# Mutating a nanobody against RaiA

A phenylalanine near the start of a helix marked the binding site on the ribosome-associated translation inhibitor RaiA, presenting an aromatic ring amid charged side chains. None of the nanobodies described here was made or assayed, so every structure and binding effect is a prediction.

Target sequence: MNISVKSVHFHADQKLVNYIEKKISRLNRYFDRTNIEAEVHLKLQDNGGRVQDKITEVKLHVPGGWMMDKKTSKTFESAINASVDTLRRQLLRHKEKTNGHGRIIEE

Starting nanobody: EVQLVESGGGLVQPGGSLTLSCAASGFTISDYEMAWYRQAPGKKRELVAFITILGGSVYMDSVKGRFTISRDNAKNSVYLQMNSLRAEDTAVYYCAAENVRTDDESWGQGTLVTVSS

The two are predicted to dock like this:
Amino acid sequence: MNISVKSVHFHADQKLVNYIEKKISRLNRYFDRTNIEAEVHLKLQDNGGRVQDKITEVKLHVPGGWMMDKKTSKTFESAINASVDTLRRQLLRHKEKTNGHGRIIEE
Amino acid sequence: EVQLVESGGGLVQPGGSLTLSCAASGFTISDYEMAWYRQAPGKKRELVAFITILGGSVYMDSVKGRFTISRDNAKNSVYLQMNSLRAEDTAVYYCAAENVRTDDESWGQGTLVTVSS
């Protein structure tokens, strides 16, 4: 599985990046002999003088197209955990349907 | 009674270094994401860096490579090592704690850093 973690206007250190890669890599077990790609974009949201919200955008490139999830949380770890859980459920629903219906967007 | 107390601010020449400390009391920082913010006169308070409960850190581009955030859970403290200081780093620096489970946040009173040639 190829995972790209990107941020604009800030730098996330290797410990945080490794955590994200480890969590995203768990999604690979739902694909037989297929390399998938994940793009993770980390963003910060200005919150009017309060502690900033953390945003994760995860795009998976899977057989037949791609799927995406966006989460906002008080930590990147919480946001990425929530994204992985959402994407896992979407993948399981897609595998259960013979027609390929689901949240995967064909290109 | 949750309390965050910053220290280590002062007057420093451009190119100099300072270490800011933030001592927490009334709670254990191990369950908190810890951050440094700063506010220059006439500007909005801005994020400088934060460190996660697992020790991952994030730096804004303006301080990357010059500042280092660290935590010492045994001493219940967070630090900001500031190197290669510039005039634009002049600000009041605030320590902040965010409970990852409850959305509760706490702020210190701030410590002034002045970088003057």

Residues were numbered sequentially along each chain, not by an antibody scheme. Each mutation was compared with the parent, the best design up to that step.

## Step 1

Changing glycine 56 to asparagine in CDR2 was computed to be highly unfavorable. Gly56 had only grazed the target's Asp13, Lys15 and Leu16. The variant could not be placed reliably, perhaps because a side chain had no room there.

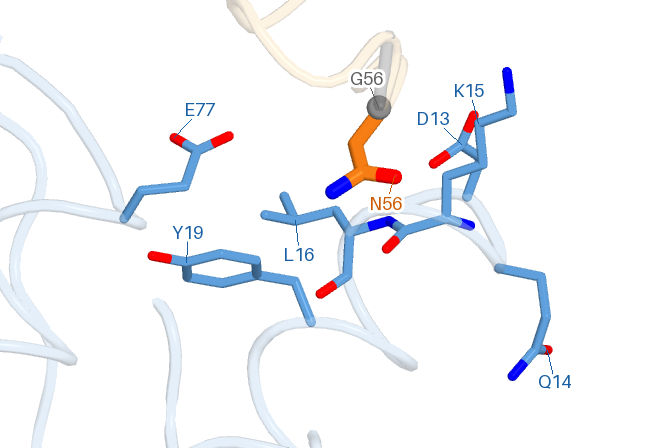
Glycine 56 (gray) to asparagine (orange), laid onto the parent's pose, with target Asp13, Lys15 and Leu16 in blue. Only one of the repeated predictions is pictured each time, with dashes for its possible hydrogen bonds; the description keeps to bonds found in a majority of the models.

## Step 2

Mutating glutamate 33 to arginine in CDR1 was predicted to impair binding severely. Glu33 had formed a salt bridge with target Lys54 and rested against Thr75. No dependable pose emerged, but the reversed charge probably repelled Lys54.

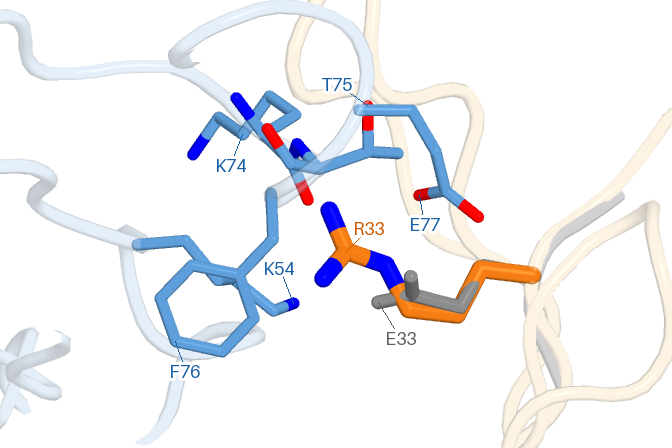
Glutamate 33 to arginine, overlaid on the parent near target Lys54, Thr75 and Glu77.

## Step 3

The glutamate 33 to glycine variant ranked far lower, and its placement was uncertain. Removing the carboxylate should have eased repulsion from the nearby target Glu77, but the Lys54 salt bridge and Thr75 packing apparently mattered more.

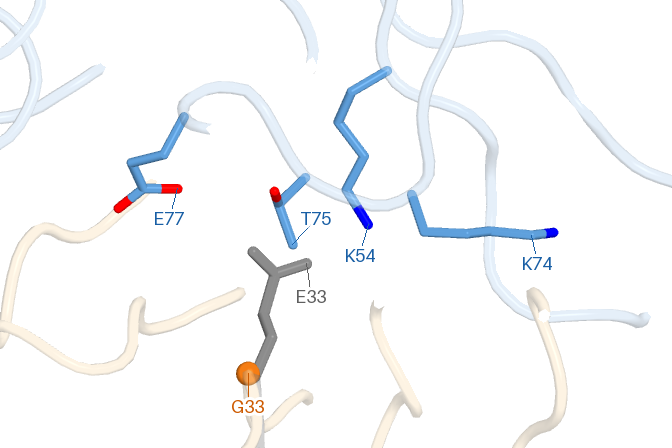
Glutamate 33 to glycine, overlaid on the parent near target Lys54, Thr75 and Glu77.

## Step 4

With glycine 56 changed to tyrosine, the nanobody was predicted to bind much more weakly. Its contacts were unresolved, though a phenol ring would plausibly crowd the target's Asp13, Lys15 and Leu16.

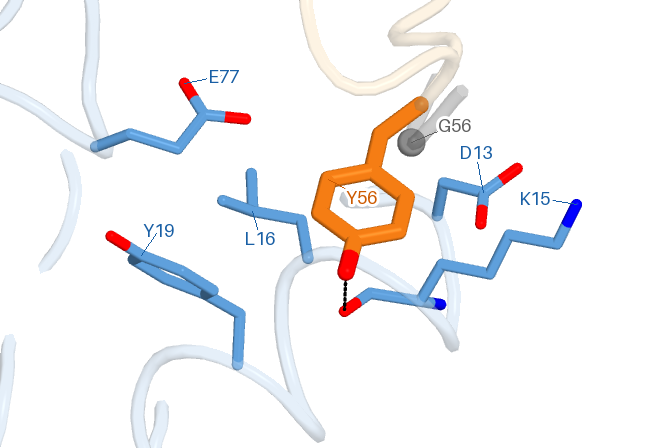
Glycine 56 to tyrosine, with target Asp13, Lys15, Leu16 and Tyr19.

## Step 5

Changing threonine 52 to tyrosine in CDR2 was predicted to be harmful. Thr52 had lain against target Glu77 and hydrogen-bonded to it. The variant lacked a trustworthy pose, and its hydroxyl probably reached too far to reproduce that bond.

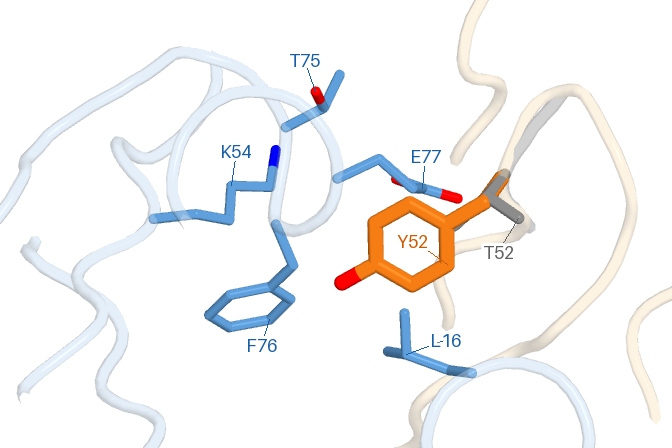
Threonine 52 to tyrosine, on the parent's pose beside target Phe76 and Glu77.

## Step 6

Mutating glycine 56 to phenylalanine was computed to be strongly unfavorable, leaving no clear binding mode. Since it fared like tyrosine, bulk near target Leu16 seemed a likelier problem than the hydroxyl.

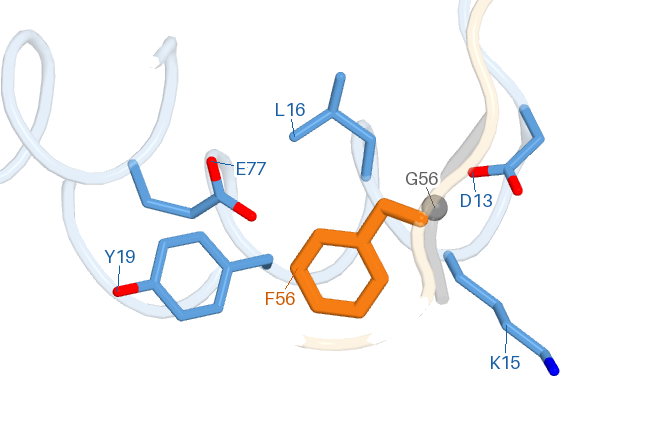
Glycine 56 to phenylalanine, with target Asp13, Lys15, Leu16 and Tyr19.

## Step 7

The threonine 52 to lysine variant ranked far lower. A positive charge might in principle have paired with target Glu77, but no reliable complex showed this. The long, flexible chain was probably a poor substitute for threonine's compact, hydrogen-bonded fit.

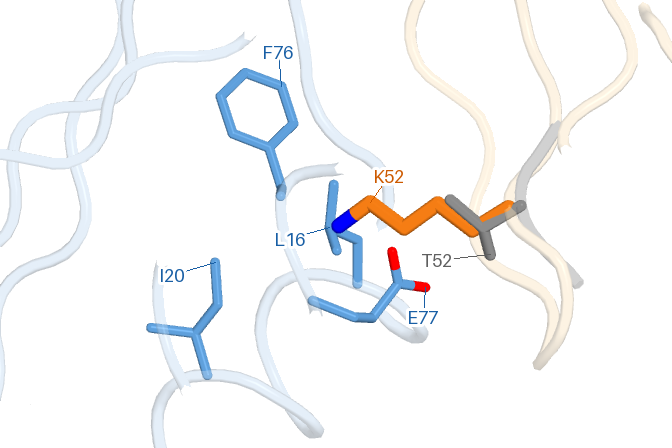
Threonine 52 to lysine, on the parent's pose with target Leu16, Phe76 and Glu77.

## Step 8

Changing aspartate 103 to tryptophan in CDR3 was predicted to be very harmful. Asp103 had leaned on target Lys74, where a small acidic group presumably suited the positive charge better than a bulky indole. The new contacts could not be determined.

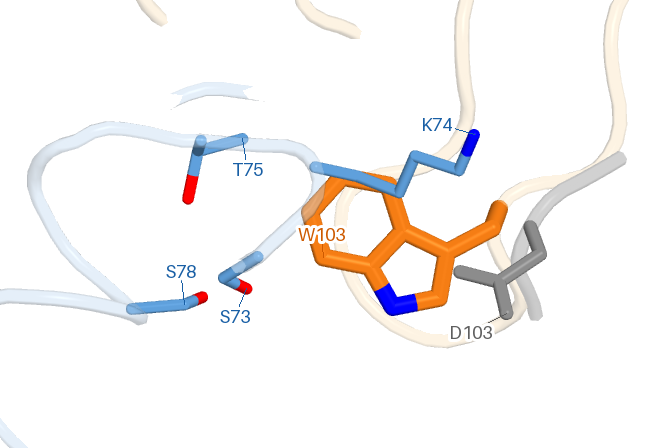
Aspartate 103 to tryptophan, overlaid on the parent near target Lys74 and Thr75.

## Step 9

Mutating isoleucine 53 to proline in CDR2 was predicted to impair binding greatly. Contacts did not explain this: Ile53 had no consistent target partner, and the variant had no settled pose. Proline may have distorted the loop carrying Thr52.

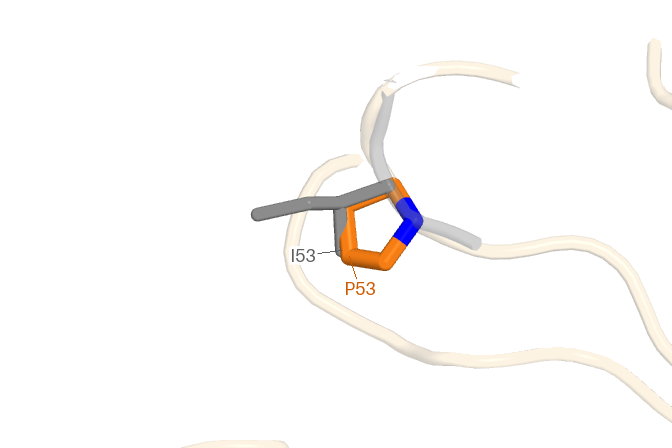
Isoleucine 53 to proline, with no target residue close enough to be drawn.

## Step 10

The glycine 56 to arginine variant ranked far lower and could not be positioned with confidence. Any attraction to target Asp13 was apparently outweighed by crowding, or by the loss of a backbone shape that glycine adopts easily.

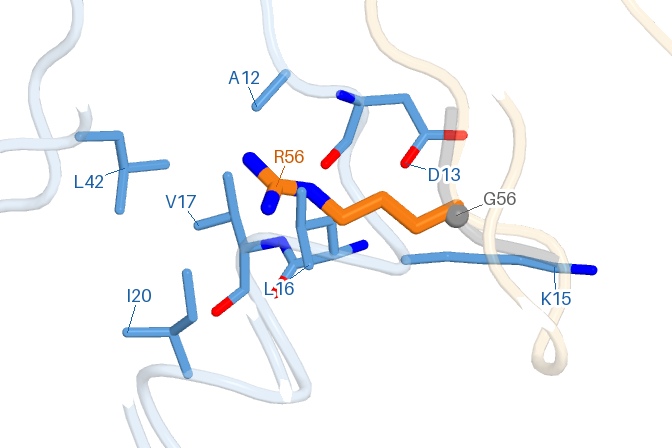
Glycine 56 to arginine, on the parent's pose with target Asp13, Lys15 and Leu16.

## Step 11

Changing valine 58 to isoleucine in CDR2 was computed to be very unfavorable. Val58 had nestled against the target's Phe10, Ala12 and Phe76. One extra carbon left the pose in doubt, suggesting that this hydrophobic patch was already snugly filled.

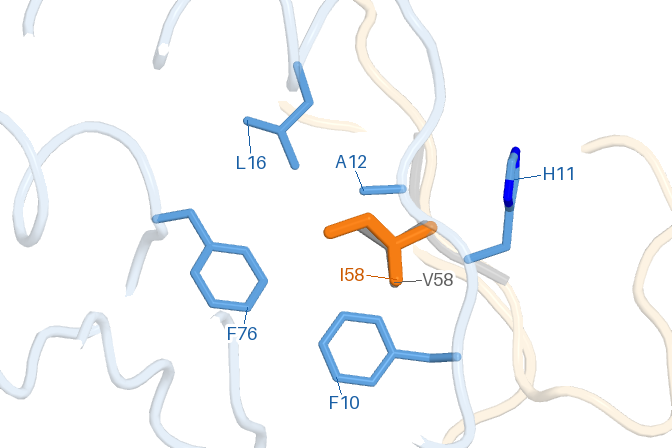
Valine 58 to isoleucine, overlaid on the parent among target Phe10, Ala12 and Phe76.

## Step 12

With leucine 54 changed to tryptophan in CDR2, the design was predicted to bind far more weakly. Leu54 had rested on target Tyr19. No credible pose supported aromatic stacking in its place, and the indole may simply have been too large.

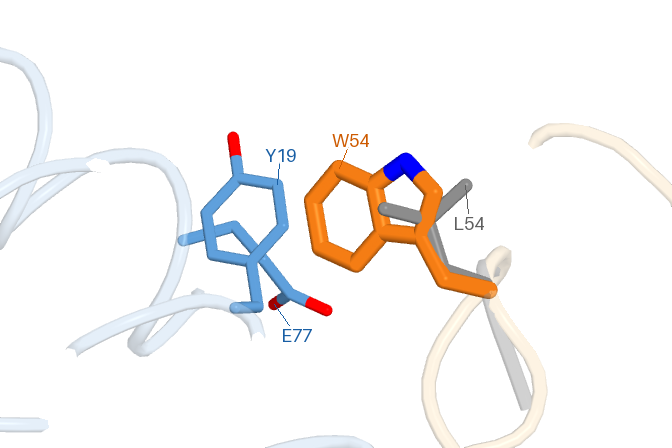
Leucine 54 to tryptophan, on the parent's pose beside target Tyr19 and Glu77.

## Step 13

Mutating glycine 55 to aspartate in CDR2 was predicted to be severely harmful. Gly55 had brushed the target's Asp13 and Lys15. The new arrangement was uncertain, but aspartate could have strained the turn or repelled Asp13.

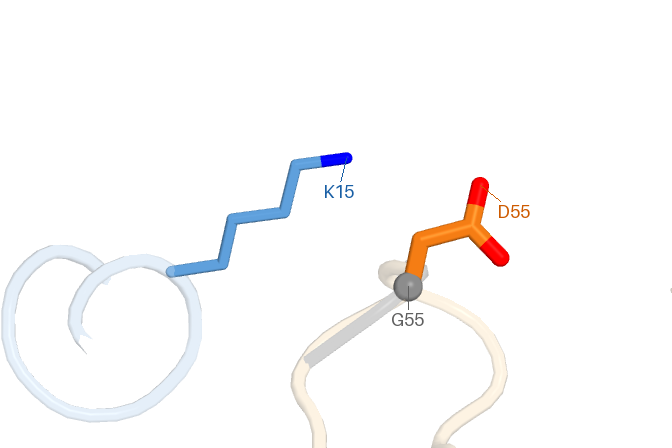
Glycine 55 to aspartate, overlaid on the parent near target Lys15.

## Step 14

Changing serine 57 to alanine in CDR2 was predicted to improve binding, and this variant became the parent. Ala57 kept the backbone hydrogen bonds and packing with target Asp13 but lacked serine's side-chain hydrogen bond. Elsewhere, binder Glu105 lost its salt bridge with target Arg50. These losses did not account for the gain, though they suggested that the hydroxyl was dispensable.

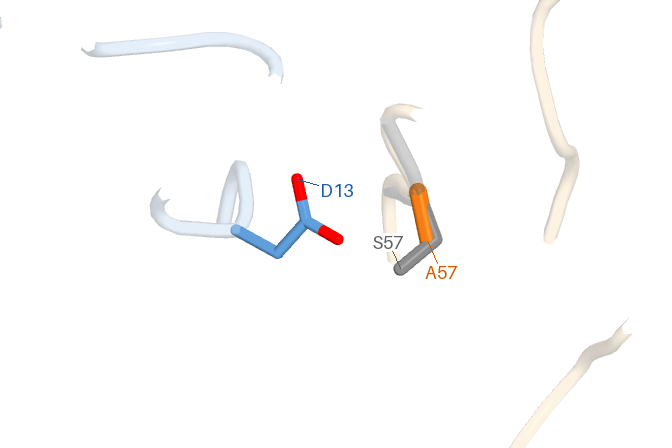
Serine 57 to alanine, with target Asp13.

## Step 15

The glycine 55 to alanine variant ranked lower than the new parent. Glycine's glancing contacts with target Asp13 and Lys15 gave way to an ill-defined pose. That even a methyl group was costly pointed to space or backbone geometry, beyond charge alone.

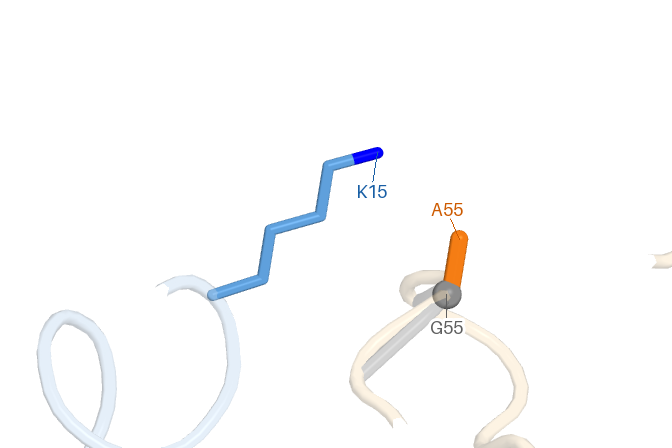
Glycine 55 to alanine, with target Lys15.

## Step 16

Mutating threonine 52 to leucine was computed to be highly unfavorable, with no reliable placement. Leucine's side chain could not hydrogen-bond to target Glu77. Together with tyrosine and lysine, it suggested a need for something both small and polar.

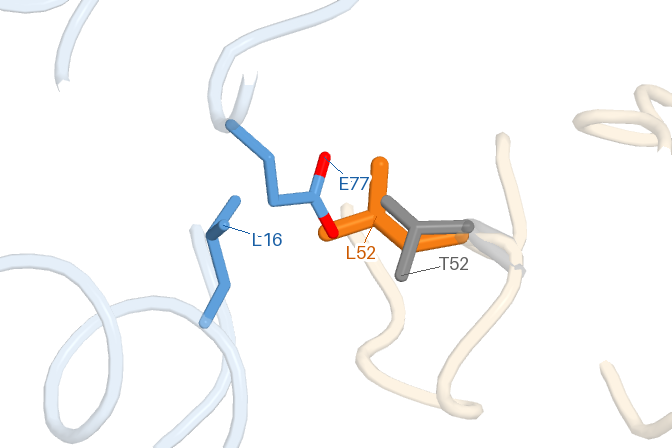
Threonine 52 to leucine, on the parent's pose with target Leu16 and Glu77.

## Step 17

Changing phenylalanine 50 to isoleucine in CDR2 was predicted to impair binding sharply. Phe50 had lain against the target's Leu44, Lys54 and Phe76. The variant's contacts were unclear, but a smaller, branched side chain probably could not span that surface.

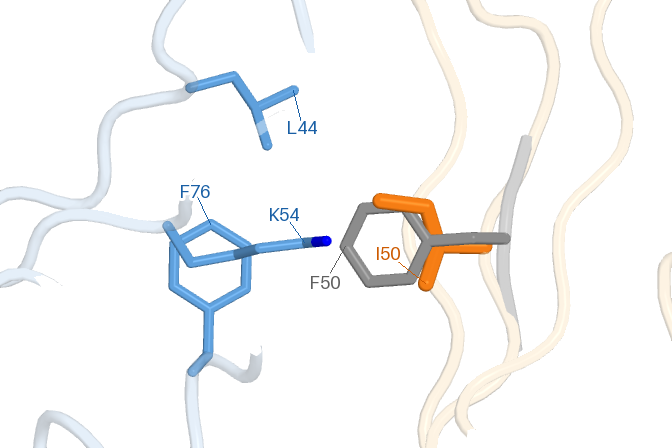
Phenylalanine 50 to isoleucine, with target Leu44, Lys54 and Phe76.

## Step 18

With glutamate 98 changed to valine in CDR3, the nanobody was predicted to bind much more tightly, and the mutation was kept. Glu98 had touched target Val51 and Lys74 without forming a salt bridge. Val98 retained both contacts, and binder Trp107 gained packing against Val51. Valine probably suited this nonpolar cluster while avoiding the cost of partly burying an unpaired charge.

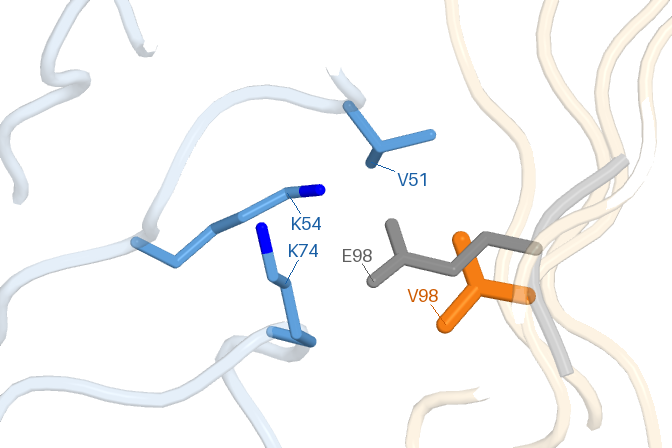
Glutamate 98 to valine, with target Val51, Lys54 and Lys74.

## The final design

The best design carried serine 57 to alanine and glutamate 98 to valine. It ranked far higher than the start, with a confidently modelled interface.

Final sequence: EVQLVESGGGLVQPGGSLTLSCAASGFTISDYEMAWYRQAPGKKRELVAFITILGGAVYMDSVKGRFTISRDNAKNSVYLQMNSLRAEDTAVYYCAAVNVRTDDESWGQGTLVTVSS

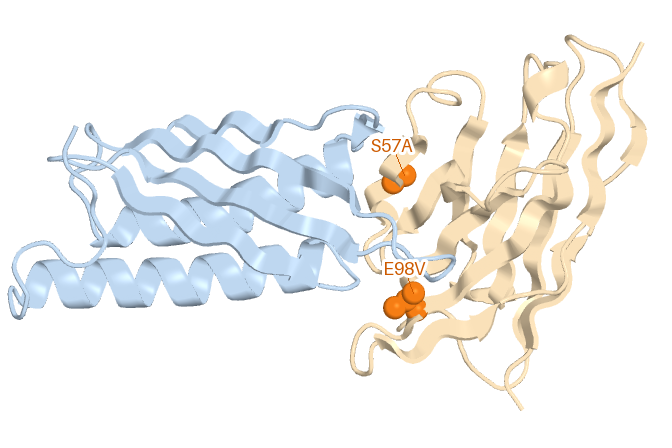
The final complex, with RaiA pale blue, the nanobody pale orange, and the Ala57 and Val98 side chains as orange spheres.

## What the predictions favored

The modelled interface rested on backbone pairing of binder Ala57, Tyr59 and Asp61 with target Asp13, His11 and His9, respectively. Beside it, the predictions favored closely fitted nonpolar side chains: aromatic Phe50 against target Phe76, compact Val58 against target Phe10, and Leu54 against target Tyr19. Binder Tyr37, Arg45, Glu105 and Trp107 held the target loop from Gly49 to Gln52, although none was varied.

Among the polar residues tested, the predictions favored acidic Glu33 opposite target Lys54, the short hydroxyl of Thr52 at target Glu77, and Asp103 beside target Lys74. They preferred small nonpolar side chains at binder positions 57 and 98. They argued against replacing Gly55 or Gly56, putting proline at 53, removing the acid at 33 or the ring at 50, and adding bulk at 52, 54, 58 or 103.